# Substitutions in a nanobody against a Spo0E family phosphatase

Our target was an aspartyl-phosphate phosphatase of the Spo0E family, from Bacillaceae.

Target sequence: MDWYRKGQVKAGVASMSNEELNKLIAIKKMDLEECEQELNTRYYPSIVRIAMMNYIVILQKQLEEYSNNRINF

Starting nanobody, numbered sequentially along the chain: EVQLVESGGGLVQPGGSLTLSCAASGFTESIGLMAWYRQAPGKKRELVAGITQLLIAKYMDSVKGRFTISRDNAKNSVYLQMNSLRAEDTAVYYCAAVRFGPRGTYYWGQGTLVTVSS

Predicted complex (target, then binder):
Amino acid sequence: MDWYRKGQVKAGVASMSNEELNKLIAIKKMDLEECEQELNTRYYPSIVRIAMMNYIVILQKQLEEYSNNRINF
Amino acid sequence: EVQLVESGGGLVQPGGSLTLSCAASGFTESIGLMAWYRQAPGKKRELVAGITQLLIAKYMDSVKGRFTISRDNAKNSVYLQMNSLRAEDTAVYYCAAVRFGPRGTYYWGQGTLVTVSS
């Protein structure tokens, strides 16, 4: 079975509906909060902590992009 | 299915060089950290070097200046250039990939043997 969607080769955020963007925003916000909590509460080797901080930066940029592509009323 | 495949191990004399490669497949999301670990007989597996998605690298002290980790995000591949090899570098080298987020976990390859011997 191929769940691969047509046009999924790096489908642009600009082609997404507000409903789709809101789902991604919610998922990414939860992920961001979990990563921040893990950094504050658990020990990780330094390279793992740096990689988590890099991931947080990437999530923040994605959230900004998603918010900028919604149609606001 | 996630797979990590290492290559490039072998037998080399002290002072020699090898390049290890690892190709990751089956990932549908970005890989937050790629790393090389090694395990010598009778010893615990240890982190040799790691490199983040933004290409920040760190090394264990005993390999600094001799080993270089690099990563190709488009290919989901990681490399370890090993120079000035010593007998104590003899080990099975494992590629690791770390995915962060709700489905975060470590993924491991099956390892490639590096033997440094006269």

All the structures, and the effect of every substitution, were computed rather than measured.

## 1. Gly32Ile/Leu54His/Phe100His

We began with a substitution in each binding loop. Gly32 in CDR1 grazed the target's Ala51, Leu54 in CDR2 lay against its Asn54, and Phe100 in CDR3 covered its Ala51, Met52 and Tyr55.

Predicted affinity decreased sharply, and the starting design remained the parent, our best sequence so far. The variant could not be placed reliably on the target, and no single substitution could be blamed.

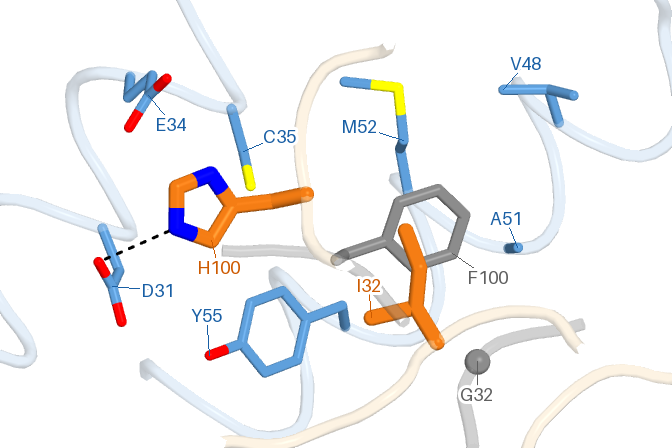
Phe100His and Gly32Ile near the target's Ala51, Met52 and Tyr55, with old side chains gray, new ones orange and target residues blue. These views use one predicted model apiece and draw its polar contacts as dashes; only those that persist from model to model count as bonds in the text.

## 2. Lys58Asp

Next came a charge reversal in CDR2, where Lys58 hydrogen-bonded to the target's Ser46 and leaned on its Ile47 and Ile50.

Predicted binding was essentially unchanged, so the parent stayed. Aspartate kept only the Ile47 contact, which suggested that neither the positive charge nor the hydrogen bond was essential.

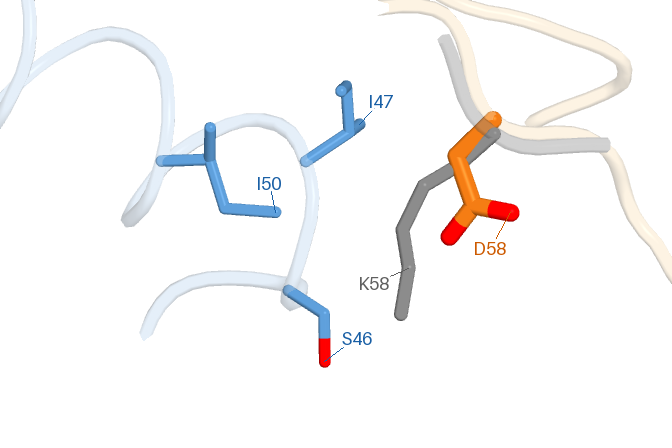
Lys58Asp beside the target's Ser46, Ile47 and Ile50.

## 3. Gly32Ile

This step took Gly32Ile on its own. Glycine, having no side chain, had only brushed the target's Ala51.

The variant ranked far better and became the parent. Ile32 settled against the target's Ala51, Met52 and Tyr55, so the likely benefit was a side chain reaching helix surface that glycine could not. Among other adjustments, binder Glu29 gained a salt bridge to target Lys28, and binder Phe100 traded target Ala51 for Glu34. Looking back, the trouble in step 1 probably involved one or both histidines.

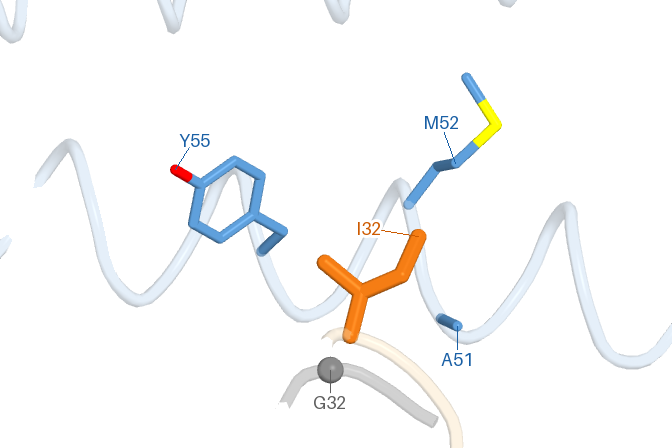
Gly32Ile with the target's Ala51, Met52 and Tyr55.

## 4. Ile32Val/Leu54Arg/Pro102Lys

Again, all three loops changed. Ile32 held the patch we just met, Leu54 rested on the target's Asn54, Val57 and Ile58, and Pro102 in CDR3 skimmed its Glu34.

Computed binding went down, and the set was dropped. Val32 kept only target Tyr55 and Arg54 hardly reached target Asn54, although Lys102 met the target's Met30 and made a backbone hydrogen bond to its Asp31. Binder Thr52 also lost its hydrogen bond to target Asn54. Thinner packing in CDR1 and CDR2 was a plausible cause, but the substitutions were not separated.

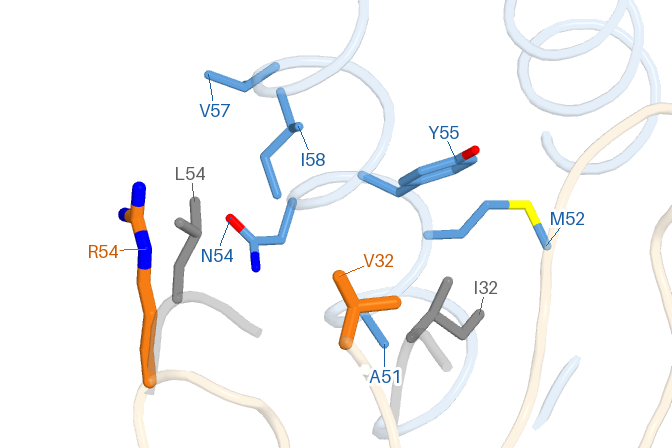
Ile32Val and Leu54Arg along the target helix from Ala51 to Ile58.

## 5. Pro102Leu

What about changing only Pro102, with its glancing contact to the target's Glu34?

Leucine was predicted to be harmless, but brought no gain and was not kept. It found no lasting partner on the target, so its larger hydrophobic surface apparently went unused in this parent.

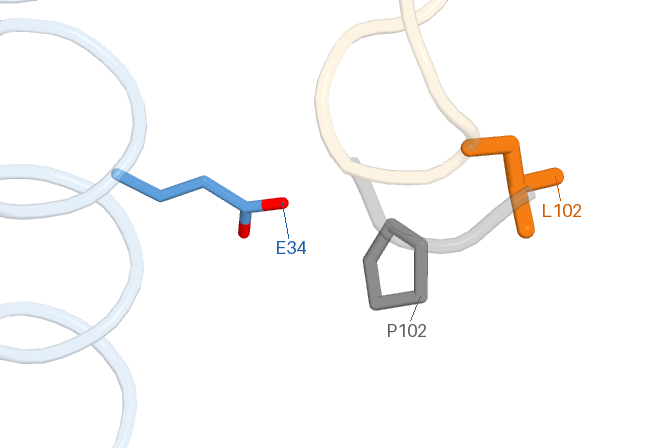
Pro102Leu near the target's Glu34.

## 6. Gln53Leu/Gly104Leu/Thr105Ser

Here Gln53 in CDR2 lay on the target's Ile58, while Gly104 and Thr105 in CDR3 made no consistent contact.

The variant ranked level with the parent, which stayed in place. Leu53 still met target Ile58, Leu104 reached the target's Tyr44 and Met52, and Ser105 remained free. Meanwhile, binder Leu54 came off the target's Val57 and Ile58, and binder Glu29 lost its salt bridge. Gains and losses may have cancelled.

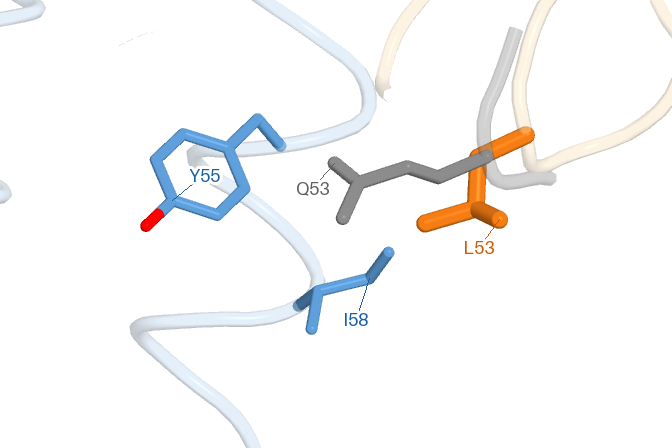
Gln53Leu with the target's Tyr55 and Ile58.

## 7. Gln53Val

Now Gln53 alone, the neighbor of target Ile58, became a short, branched valine.

Predicted binding was greatly reduced, and glutamine stayed. Valine still touched Ile58, but binder Leu33 lost target Ala51 and binder Lys58 lost target Ile50. Perhaps glutamine's length or polar tip helped seat the surrounding loops.

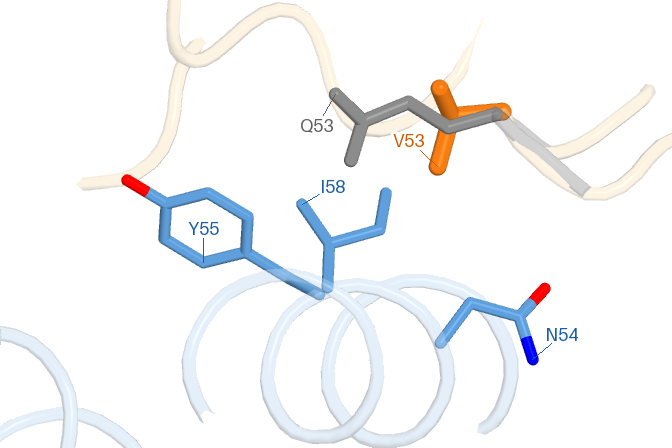
Gln53Val beside the target's Asn54, Tyr55 and Ile58.

## 8. Gln53Leu

We stayed at that contact with target Ile58, this time with leucine, which is closer to glutamine in size.

It ranked far worse and was discarded. Leu53 touched the target's Tyr4 as well as Ile58, yet binder Ile32 lost target Met52, binder Leu54 lost target Val57, and the Glu29 salt bridge opened. Both aliphatic replacements had now fared badly, pointing to a role for the amide that the contacts did not reveal. By inference, the CDR3 substitutions in step 6 had offset this cost.

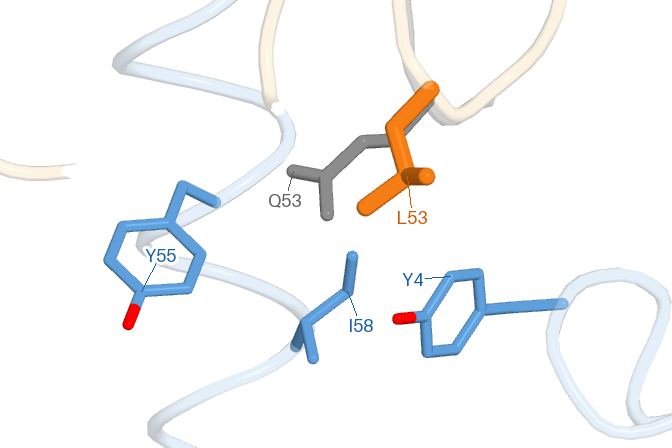
Gln53Leu among the target's Tyr4, Tyr55 and Ile58.

## 9. Ser30Gly

Back in CDR1, Ser30 made a hydrogen bond to the target's Tyr55. Glycine removed its side chain.

Computed binding hardly moved, and the parent kept serine. Gly30 only grazed the tyrosine, so this hydrogen bond seemed to contribute little.

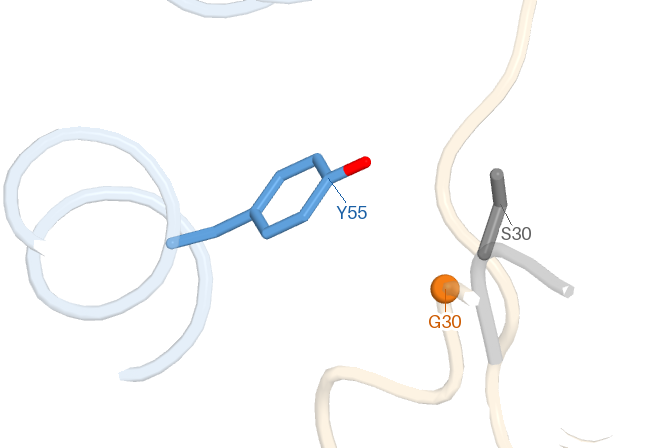
Ser30Gly next to the target's Tyr55.

## 10. Ile32Glu

This step put a negative charge where Ile32 met the target's Ala51, Met52 and Tyr55.

Predicted affinity was about the same, and isoleucine was retained. The nanobody shifted: Glu32 kept only Tyr55, while binder Phe100 picked up the target's Val48 and Ala51. Reaching Tyr55 may have mattered more than being hydrophobic, or the new pose may have compensated.

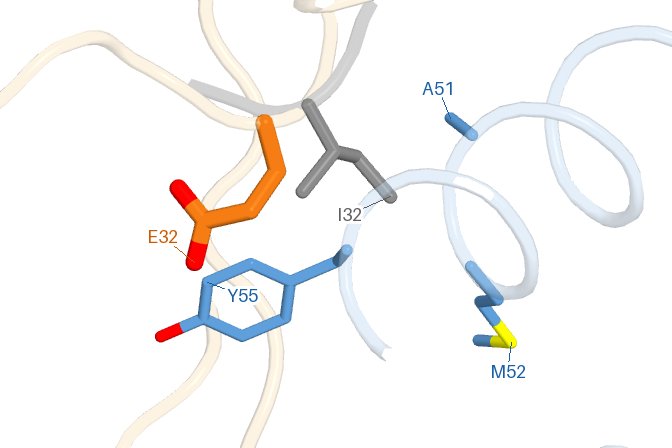
Ile32Glu with the target's Ala51, Met52 and Tyr55.

## 11. Thr52Ile

Thr52 in CDR2 sat against the target's Ile50, Ala51 and Asn54, hydrogen-bonding to that asparagine. Isoleucine kept the branched shape but replaced the hydroxyl with a larger hydrocarbon group.

The substitution was predicted to be very harmful and was dropped. No dependable pose emerged, so we could only infer that this site needed the hydrogen bond, the smaller size or both.

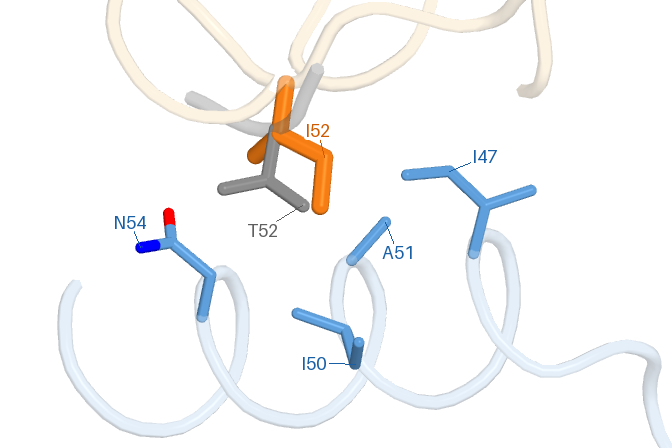
Thr52Ile among the target's Ile47, Ile50, Ala51 and Asn54.

## 12. Leu33Val

Leu33 in CDR1 covered a hydrophobic patch formed by the target's Ile47, Val48 and Ala51. Valine offered similar chemistry with one carbon fewer.

Predicted affinity decreased, so leucine stayed. Val33 only skimmed the same patch, and binder Ile32 lost target Met52. Valine was probably too short to pack closely.

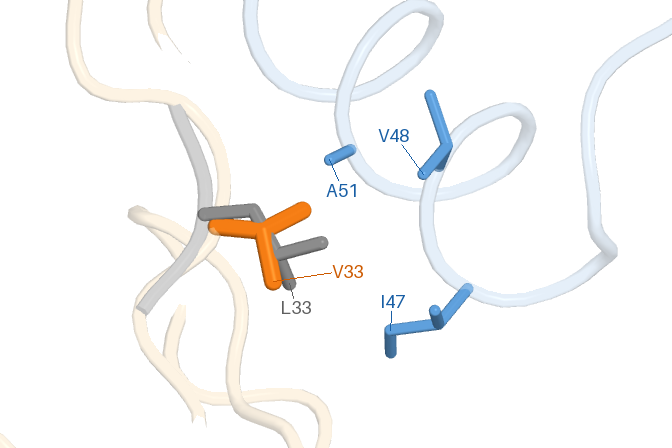
Leu33Val facing the target's Ile47, Val48 and Ala51.

## 13. Gly50Asp

Gly50 in CDR2, in faint contact with the target's Ile47, became aspartate.

Computed binding went down steeply, and the parent stood. There was no trustworthy pose to inspect, but a carboxylate here would plausibly crowd the interface and bury a charge against a hydrophobic side chain.

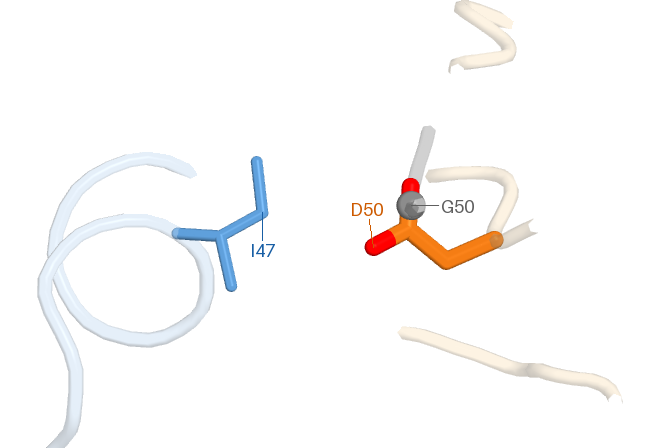
Gly50Asp beside the target's Ile47.

## 14. Gly104Leu

We then came to another piece of step 6 by itself. Gly104 in CDR3 had no stable contact with the target.

Predicted binding was improved, and this became the parent. Leu104 lay against the target's Tyr44 and Met52, whose aromatic ring and flexible nonpolar chain suit leucine. Binder Arg103 gained a salt bridge to target Glu38, while binder Glu29 lost its own to target Lys28. The added hydrophobic packing was the likely benefit, consistent with compensation in step 6.

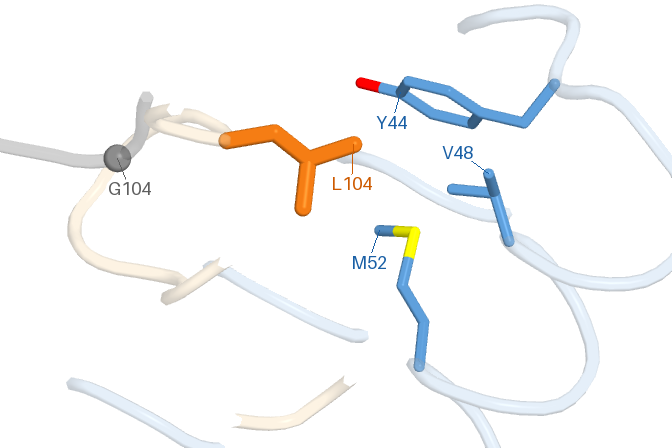
Gly104Leu near the target's Tyr44, Val48 and Met52, with the old binder laid onto the new pose.

## 15. Phe100His/Gly101Ser/Pro102Leu

Three adjacent CDR3 residues changed together. In this parent, Phe100 touched the target's Glu34, Cys35, Glu38, Met52 and Tyr55, Gly101 had no regular partner, and Pro102 rested on target Glu34.

Predicted affinity increased, and all three were carried forward. His100 hydrogen-bonded to the target's Asp31 and Glu38, lay against its Cys35 and Tyr55, and made a backbone hydrogen bond to that tyrosine. Ser101 brushed Asp31, while Leu102 met the target's Met30 and Asp31, with a backbone hydrogen bond to the latter. Binder Arg103 lost its salt bridge.

A ring able to donate hydrogen bonds plausibly suited this acidic patch, but no substitution could take sole credit. Remember that Leu102 alone made no difference in step 5, and His100 belonged to the poorly ranked set in step 1. Context probably mattered.

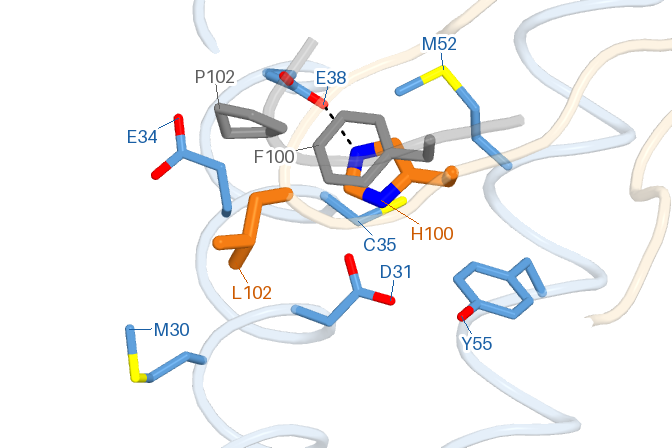
Phe100His and Pro102Leu with target residues including Met30, Asp31, Glu38 and Tyr55.

## 16. Gly50Glu/Leu54Asp/Tyr106Leu

Two acids entered CDR2, where Gly50 grazed the target's Ile47 and Leu54 lay on its Asn54 and Ile58. In CDR3, leucine replaced Tyr106, which lightly touched target Val48.

This variant ranked far worse and was set aside. It gave no reliable pose. The result echoed the acid at position 50 in step 13, although either of the other substitutions could have contributed.

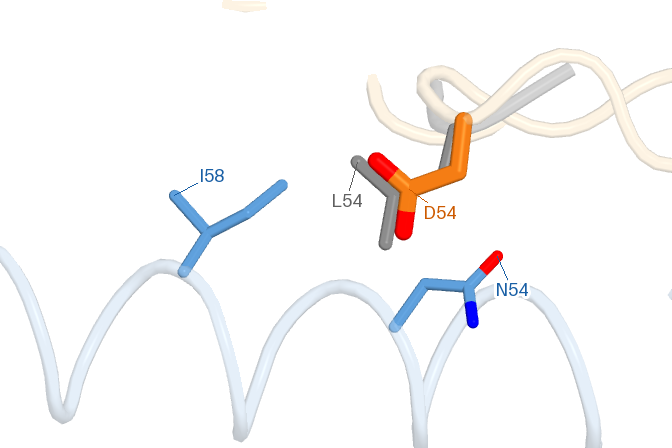
Leu54Asp near the target's Asn54 and Ile58, with the variant laid onto the earlier design's pose.

## 17. Leu102Phe

Leu102 sat against the target's Met30 and Asp31, with a backbone hydrogen bond to Asp31. Phenylalanine brought a larger, aromatic side chain.

Predicted binding was effectively unchanged, and leucine stayed. Phe102 made the same contacts, so the ring apparently added nothing that leucine lacked.

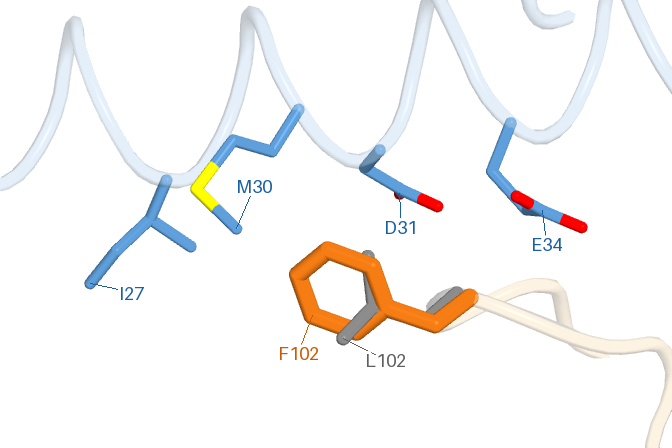
Leu102Phe among the target's Ile27, Met30, Asp31 and Glu34.

## What the predictions favored

The best design came from step 15. It carried Gly32Ile/Phe100His/Gly101Ser/Pro102Leu/Gly104Leu, ranked far better than the start and had a confidently predicted interface.

Final sequence: EVQLVESGGGLVQPGGSLTLSCAASGFTESIILMAWYRQAPGKKRELVAGITQLLIAKYMDSVKGRFTISRDNAKNSVYLQMNSLRAEDTAVYYCAAVRHSLRLTYYWGQGTLVTVSS

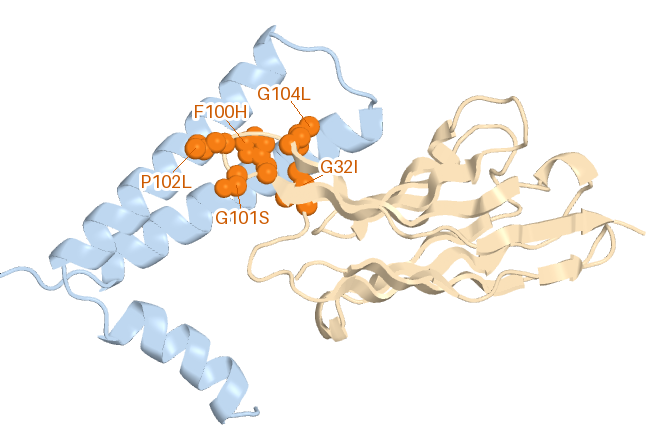
The whole final complex, with the target pale blue, the binder pale orange and side chains that differ from the start as orange spheres.

So what did this target want? The predictions favored nonpolar side chains long enough to reach its surface: Leu33 on the target's Ile47, Val48 and Ala51, Leu104 on its Tyr44 and Met52, and Ile32 on its Ala51, Met52 and Tyr55, although glutamate was tolerated at 32.

In CDR2, they favored polar Thr52, bonded to target Asn54, and Gln53 against target Ile58, with Leu54 and Ile56 packing alongside. Around the target's acidic Asp31 and Glu38, they favored His100, Ser101 and Leu102 as a group, with phenylalanine acceptable at 102. The hydrogen bonds from binder Ser30 and Lys58 appeared dispensable.

They argued against an acid at binder position 50, isoleucine at 52, valine or leucine at 53, and a shorter side chain at 33. Polar or charged replacements for Leu54 also deserved caution, though they were only ever tried alongside other substitutions.